# Reading side-chain swaps in a minibinder for a BadM/Rrf2 regulator

The binder covers a largely hydrophobic surface of a BadM/Rrf2 family transcriptional regulator from the Bacteroidota/Chlorobiota group. This surface spans the target's N-terminus, several helices and a loop, and the 65-residue binder lays two helices across it. All structures and outcomes here are computed, not measured.

Target sequence: MFSRACEYGLRAVLYLASLNHDGYVSIREIGERLNISVPFLTKIFQKLTQAGLMQSLRGPSGGVMFARSPEEITLFDVIVAIDGPDLFTECVLGLPGCGEATPCPLHDHWKEVRNPIRNLFASTTLADMARRMQEARLRLTA

Starting binder: DDNDDLDKLERALLRNLEKFRRQLKRLIRLFMDGDDAEKAIDEFSKFFDNFEKKIRKVFKKKRKQ

Folding the sequences together gives this model.
């Protein structure tokens, strides 16, 4: 199902999107804010960079920043970058060759669960999440 | 022995599905407002409940064969 890396990666990119910061943010700062080890976050951000969602800069003033607008990055994009597409395409039993052409007995029933989840994640951007969190914070203070 | 293997596979699948349900609830609550989050969780819970019933039916049928 979702890996720990994927769960922490979503929290990390949501934090970055909520900062509304123009520039690099250090991985150490992210780790301290979210209580996630720097080595673990470094591996996550390497995958996000390889997928073209993030860019990085080495050195003491470096860190990570979005390579594409948070308006263009979906939750689906982040999950696929970290865990790959298998959650949304693979048979729930993990059988080789199971799919639309040679479905296992559970394949069609699993699609009834999986497809709504995929659609929710593919229709939700990081900017949507950041706006919703900001609006919730404003309601709490008002 | 074959029924023991089917029992182990069924339990492993149901445990993994329950783990996934918990992960999904956490994610939904992270990015949706309270009432909308609970509505979505309730809807997905119905899908998961139905799927668990179908898992149990499939494994029961295989044990009879």
């Amino acid at each position: 199902m979702f890996s720990r890396a994927c769960e922490y990666g979503l929290r990390a990119v949501l934090y970055l999107a909520s900062l509304n910061h123009d520039g690099y943010v250090s991985i150490r700062e992210i780790g301290e804010r979210l209580n996630i080890s720097v080595p673990f976050l470094t591996k996550i951000f390497q995958k996000l960079t390889q997928a073209g969602l993030m860019q990085s800069l080495r050195g003491p003033s470096g860190g990570v920043m979005f390579a594409r607008s948070p308006e263009e990055i979906t939750l689906f994009d982040v999950i696929v970058a970290i865990d790959g597409p298998d959650l949304f395409t693979e048979c729930v039993l993990g059988l080789p060759g199971c799919g639309e052409a040679t479905p296992c007995p559970l394949h069609d029933h699993w699609k009834e669960v999986r497809n709504p989840i995929r659609n929710l994640f593919a229709s939700t951007t990081l900017a949507d999440m950041a706006r919703r969190m900001q609006e919730a914070r404003l309601r709490l203070t008002a | 022995d074959d029924n023991d293997d089917l029992d182990k596979l069924e339990r492993a699948l149901l445990r993994n599905l329950e783990k996934f349900r918990r992960q999904l609830k956490r994610l939904i609550r992270l990015f949706m407002d309270g009432d909308d989050a609970e509505k979505a969780i309730d809807e997905f819970s119905k899908f998961f409940d139905n799927f668990e019933k179908k898992i149990r039916k499939v494994f029961k049928k295989k044990r009879k064969q």

Each mutant is compared with the parent, the best design so far.

## L13V, Q23S and F31I

Is this trio of helix 1 swaps positive, negative or null for predicted affinity?

Result: Positive, most likely, and the mutant becomes the parent. Val13 keeps the contact with the target's Leu93 and adds Leu95. Ser23 gives up glutamine's hydrogen bond to the target's Glu7 but keeps one to the Phe2 backbone. Ile31 meets the target's Leu10 and Leu14, whereas phenylalanine lay against a patch including Leu75 and Phe121. Smaller side chains may seat the helix better, though no single swap can take the credit.

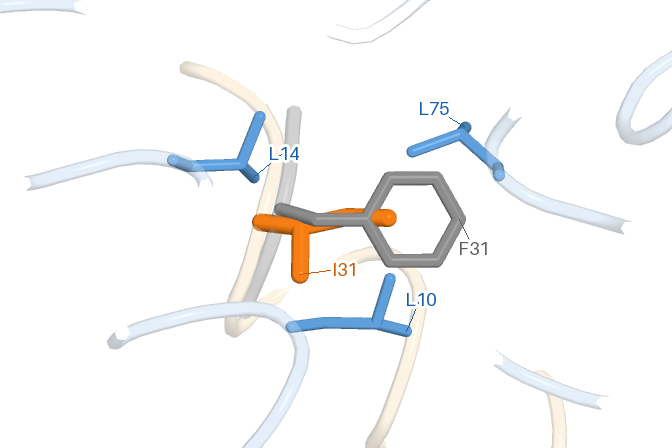
F31I near target Leu10, Leu14 and Leu75, with the old binder laid onto the new pose, the old side chain gray, the new one orange and target residues blue. The close-ups each come from a single predicted structure, whose polar contacts are dashed; a bond that most other predictions lack is treated as absent in the text.

## N16K, R26N and L27V

Is this mutant a predicted improvement over the parent?

Result: No, it's a large step backward. In helix 1, Lys16 preserves the hydrogen bond to the target's Leu93 backbone. However, Asn26 loses arginine's salt bridge to the target's Glu7, and the shorter Val27 no longer reaches Glu7 or Leu10. Either loss could matter.

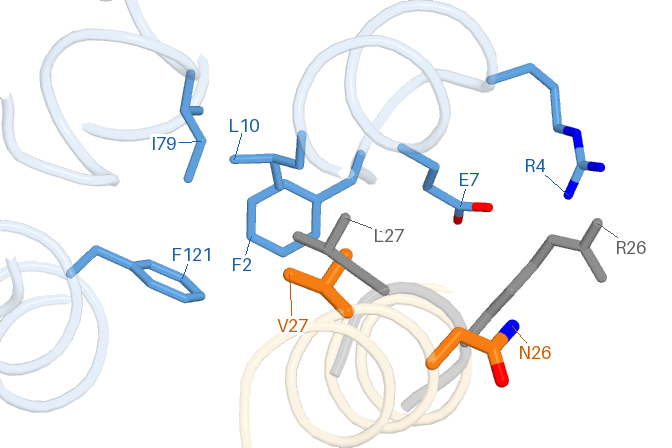
L27V and R26N near target Phe2, Arg4, Glu7, Leu10 and Phe121.

## K19V, I31M and F44M

Do these swaps improve modelled binding, or are they a liability?

Result: They're a liability. The binder adopts a different pose, with Val19 losing the target's Met1 and Met31 moving to Tyr15 and Arg33. In helix 2, Met44 trades the target's Pro116, Ile117 and Leu120 for Met129 and Met133. The shift obscures each swap's role.

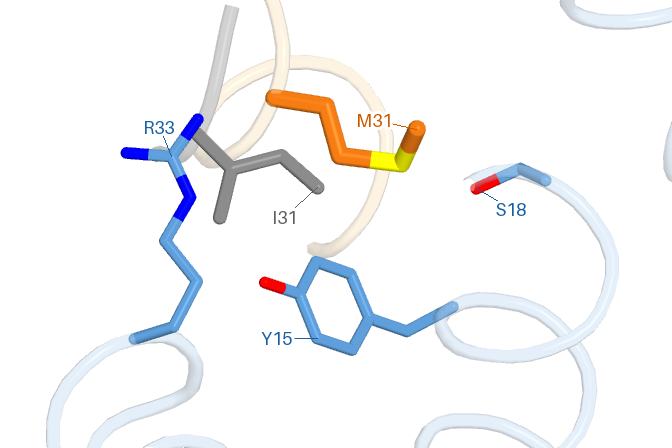
I31M near target Tyr15, Ser18 and Arg33, with the old binder laid onto the new pose.

## F51P

What is F51P likely to do to predicted binding?

Result: Likely diminish it greatly, with no reliable pose emerging. The parent's Phe51 nestles among the target's Leu106, His109, Trp110 and Val113. Proline removes that ring and probably disrupts helix 2 as well.

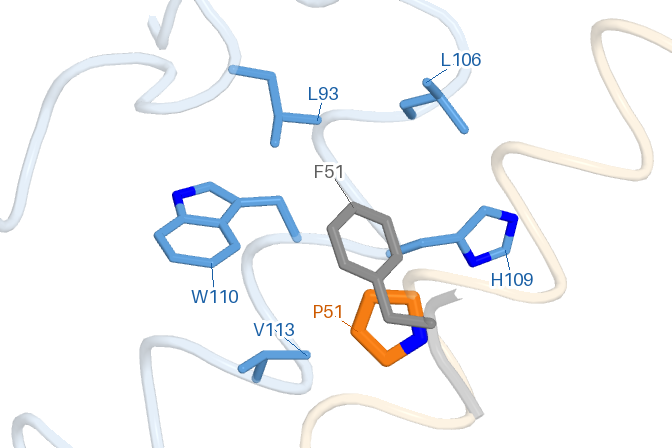
F51P laid onto the parent's pose, near target Leu106, His109, Trp110 and Val113.

## V13M, N16H and V58F

Where does this mutant land relative to the parent in predicted binding?

Result: On par, so the parent stays. Met13 reaches the target's Leu106 in place of Leu95, and Phe58, late in helix 2, adds Pro105. His16 loses the hydrogen bond to the target's Leu93 backbone. The changes may offset one another, or each may matter little.

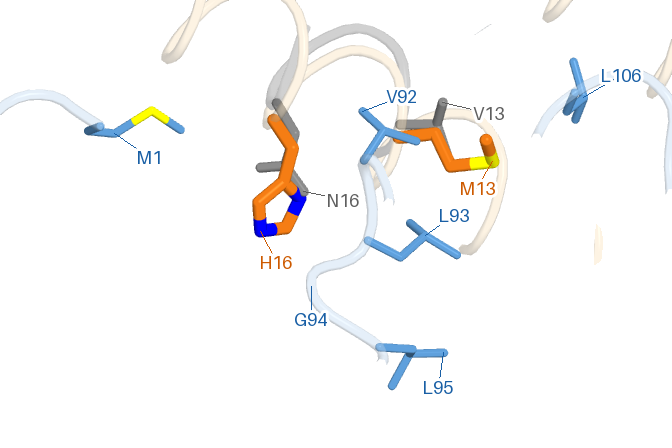
N16H and V13M near target Met1, Val92, Leu93, Leu95 and Leu106.

## N16K

What would you expect N16K alone to do to binding strength?

Result: Probably nothing, and the parent keeps Asn16. Lysine, like asparagine, touches the target's Leu93 and hydrogen-bonds to its backbone. This suggests that the earlier triple mutant suffers from R26N, L27V or both.

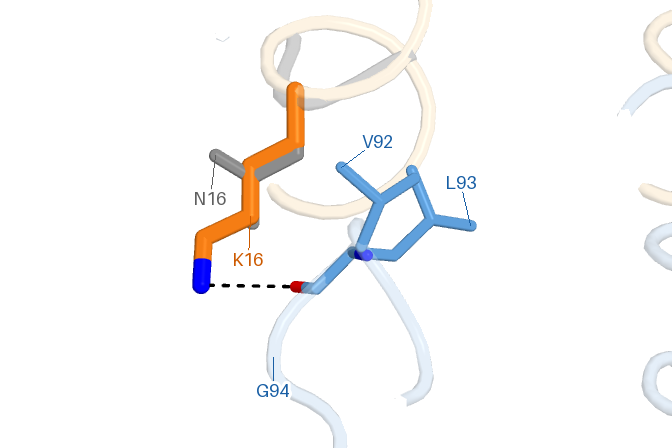
N16K near target Val92, Leu93 and Gly94.

## F47I

Rate F47I as positive, negative or null for predicted affinity.

Result: Positive, most likely, and the swap is carried forward. In helix 2, Ile47 keeps the target's Val113 but lets go of Pro116. Across the binder, Leu30 gains the target's Leu10, and Ile31 trades Leu14 for Leu75. The local contacts don't explain the gain, though removing the ring may let both helices settle.

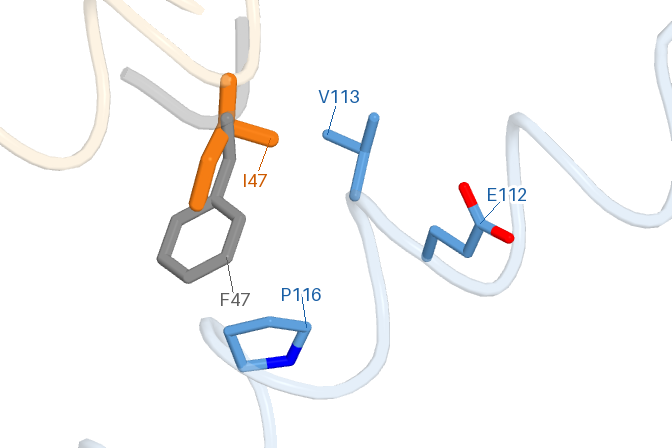
F47I near target Glu112, Val113 and Pro116.

## K54E

Is the K54E mutant expected to bind better than the parent?

Result: No, it's a major step backward, and its placement becomes uncertain. Lys54 in helix 2 rests on the target's His109, and in the starting design it also forms a salt bridge with Glu112. Reversing the charge plausibly introduces repulsion there.

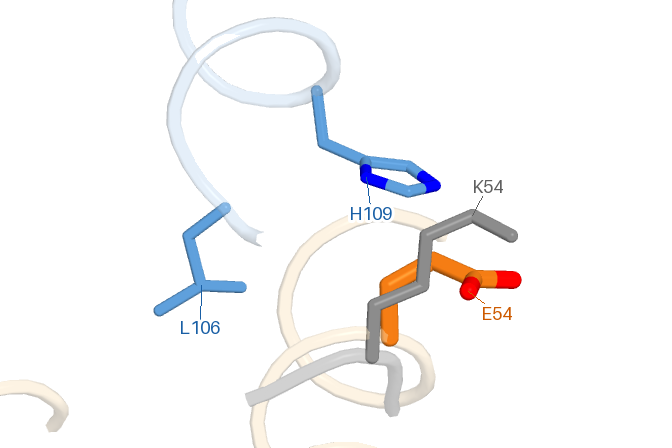
K54E near target Leu106 and His109.

## F20S, I28V and I31A

Do these helix 1 swaps help or hurt predicted binding?

Result: They're a severe liability, leaving no dependable pose. The parent's Phe20 touches the target's Met1, Phe2, Leu87, Trp110 and Ile117. Its Ile31 covers Leu75, Phe121 and Met129, while its Ile28 only grazes Leu120. Shrinking all three probably strips away too much hydrophobic surface.

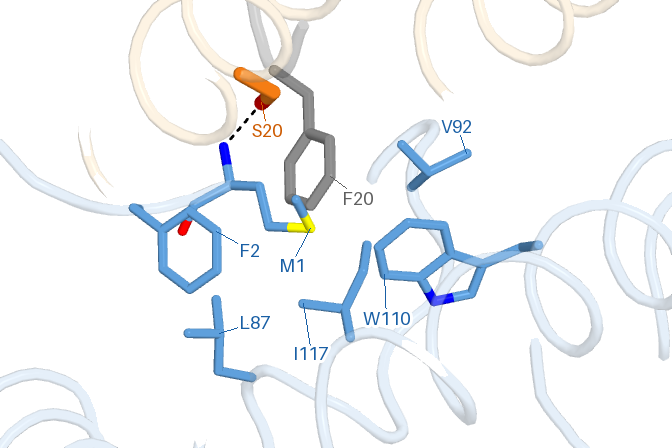
F20S near target Met1, Phe2, Leu87, Trp110 and Ile117.

## L24Q

What is L24Q likely to do to modelled binding?

Result: Likely diminish it sharply. Leu24, midway along helix 1, sits against the target's Phe2, Ile117 and Phe121. Glutamine loses Phe121 and puts an amide among nonpolar groups, where it probably sheds water without finding hydrogen-bond partners.

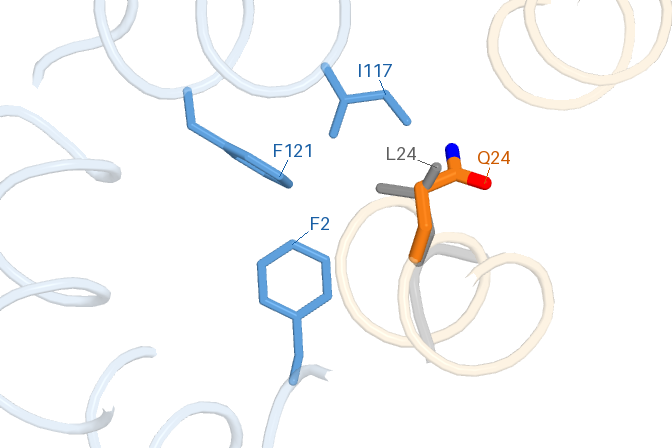
L24Q near target Phe2, Ile117 and Phe121.

## S23M, L27R and I28M

Where does this mutant's predicted binding fall relative to the parent's?

Result: Far below it, with no trustworthy pose. Methionine cannot make Ser23's side-chain hydrogen bond to the target's Phe2 backbone. Arginine brings charge to where Leu27 meets the target's Phe2, Leu10 and Phe121. Both are plausible causes, although I28M, at the interface edge, cannot be cleared.

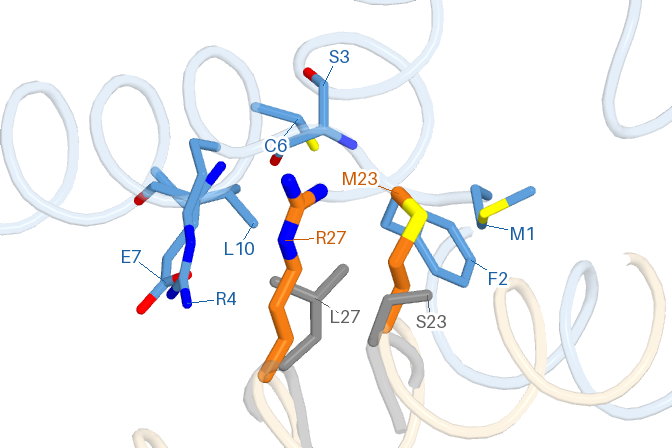
L27R and S23M laid onto the parent's pose, near target Met1, Phe2, Glu7 and Leu10.

## F51H

How would you expect F51H to affect binding strength, if at all?

Result: Probably weaken it greatly, and the binder finds no convincing position. Histidine keeps a ring but is smaller and more polar than phenylalanine. Together with F51P, this suggests that the target's site around Leu106, Trp110 and Val113 needs nonpolar bulk.

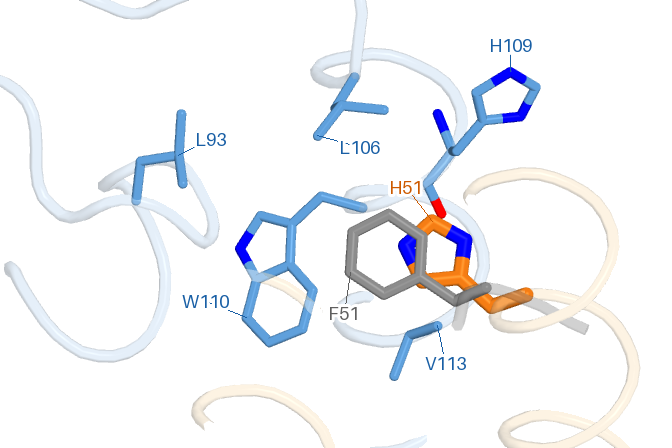
F51H near target Leu93, Leu106, His109, Trp110 and Val113.

## K19Y, F20I and L30F

Rate this combination as positive, negative or null for predicted affinity.

Result: Strongly negative, most likely. Tyr19 loses the target's Met1 and only brushes Phe2. Ile20 gains the target's Val92 but loses Phe2, Leu87 and Ile117, while Phe30 keeps Arg11 without Leu10. Packing thins along helix 1, and the blame cannot be divided from this mutant alone.

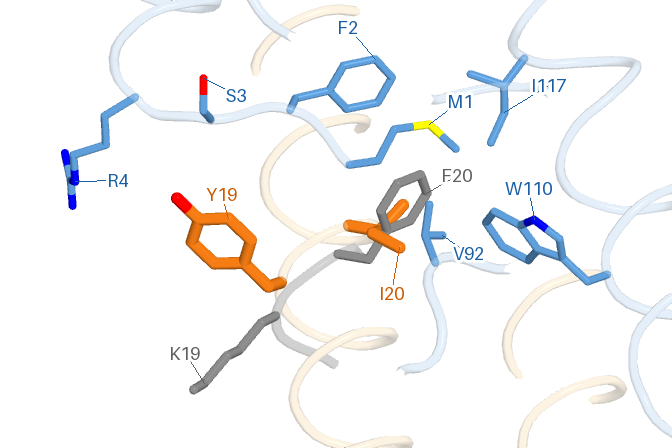
F20I and K19Y near target Met1, Phe2, Val92, Trp110 and Ile117.

## L30F

Is L30F by itself a predicted improvement?

Result: No, it's a big step backward. Phe30 keeps the target's Leu10 and Arg11 and adds Leu14, but the binder's Ile31 loses its contact with Leu75. The ring may displace this end of helix 1. This swap could also account for the preceding mutant's decline.

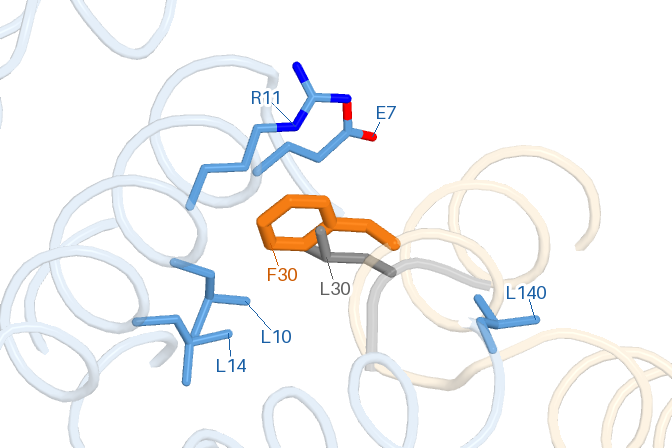
L30F near target Glu7, Leu10, Arg11 and Leu14.

## F44E

Does F44E improve computed binding, or is it a liability?

Result: It's a serious liability. Phe44 in helix 2 covers the target's Pro116, Ile117 and Leu120, whereas glutamate scarcely reaches Ile117. A carboxylate is probably a poor match for this nonpolar patch.

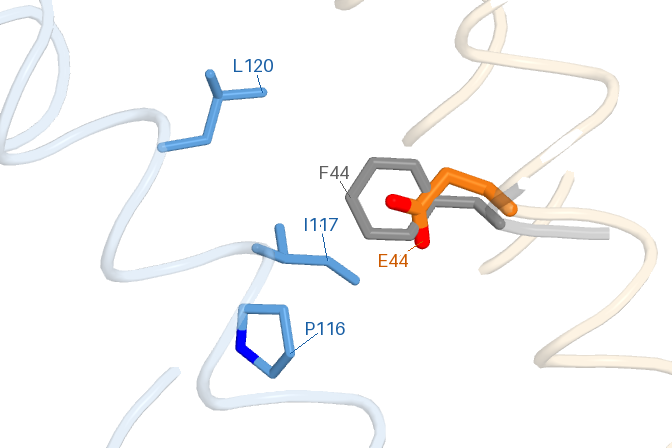
F44E near target Pro116, Ile117 and Leu120.

## F20L

What is F20L likely to do to predicted binding?

Result: Likely enhance it, and this mutant takes over as parent. Leu20 retains phenylalanine's target partners, Met1, Phe2, Leu87, Trp110 and Ile117, and adds Leu93. The binder's Ile28 and Ile47 also gain the target's Leu120 and Pro116, respectively. Leucine may fit more snugly while staying hydrophobic.

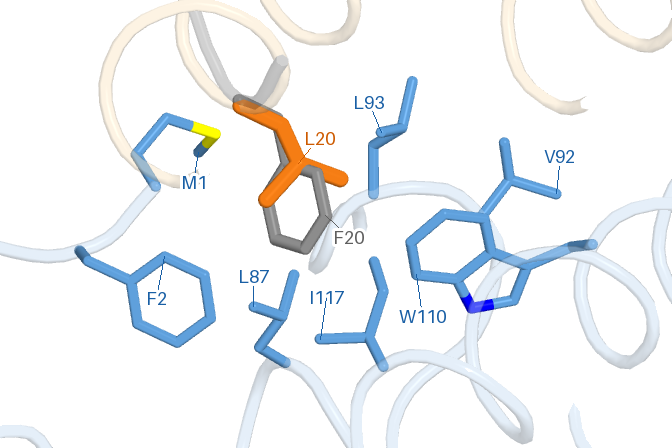
F20L near target Met1, Phe2, Leu87, Leu93, Trp110 and Ile117.

## N16K with Leu20 in place

Where does N16K land in predicted binding relative to this parent?

Result: On par, and it is not kept. Both asparagine and lysine touch the target's Met1 and Leu93, so the position again appears to accept either.

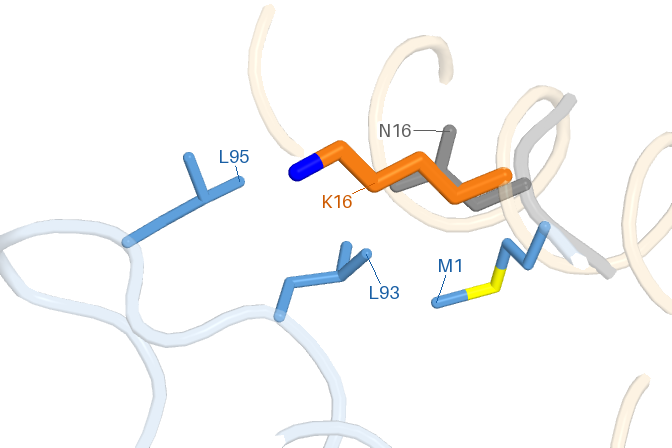
N16K near target Met1, Leu93 and Leu95.

## L17A

What would you expect L17A to do to binding strength?

Result: Probably weaken it. Leu17 in helix 1 leans on the target's Leu93, whereas alanine touches Trp110 instead. The binder's Leu9 and Val13 pick up Leu93, but its Asn16 loses that contact. The rearrangement apparently fails to make up for leucine's bulk.

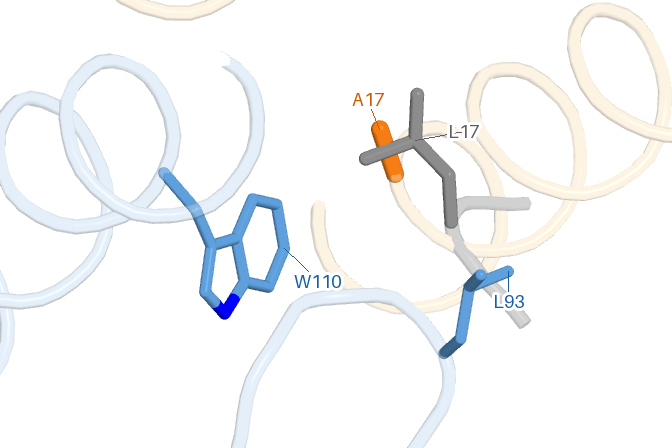
L17A near target Leu93 and Trp110.

## K61E

Rate K61E as positive, negative or null for predicted affinity.

Result: Null, most likely, so the parent is unchanged. Neither residue, near the end of helix 2, makes lasting contact with the target. That probably explains why this charge reversal is tolerated while K54E is not.

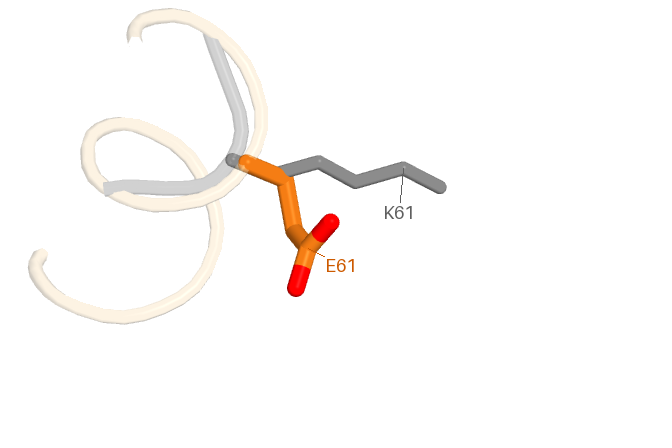
K61E, with no target residue close enough to be drawn.

## What this target wants from a binder

The best design carries L13V, F20L, Q23S, F31I and F47I. It is predicted to bind far better than the starting design, with a confidently modelled interface.

Final binder: DDNDDLDKLERAVLRNLEKLRRSLKRLIRLIMDGDDAEKAIDEFSKIFDNFEKKIRKVFKKKRKQ

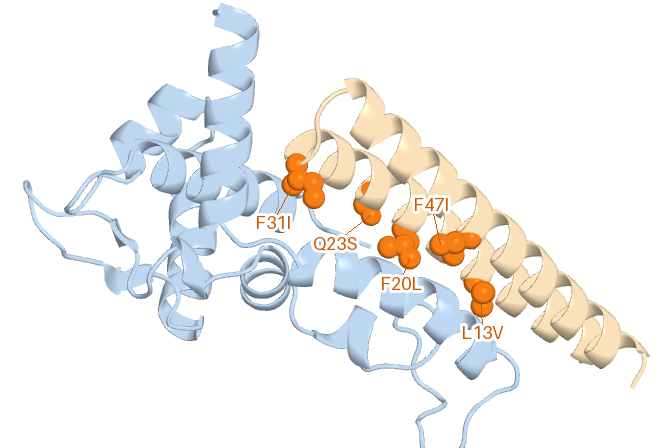
The final complex, with the target pale blue, the binder pale orange and the side chains that differ from the start as orange spheres.

On helix 1, the predictions favor leucines at binder positions 17, 20, 24 and 30, facing the target's Leu93, Phe2, Ile117 and Leu10. Leu27 and Ile31 extend this nonpolar stripe, while Ser23 bonds to the target's Phe2 backbone and Arg26 pairs with its Glu7. These four are supported only by contacts and combined swaps.

On helix 2, the predictions favor Phe44 over the target's Pro116, Ile117 and Leu120, Phe51 beside its Trp110, and Lys54 next to its His109. More bulk is not always preferred, since isoleucine outdoes phenylalanine at binder position 47, as leucine does at 20. Positions 16 and 61 tolerate the single swaps tried.

The predictions argue against polar or charged side chains at binder positions 24, 44 and 51, proline at 51, a negative charge at 54, phenylalanine at 30 and alanine at 17.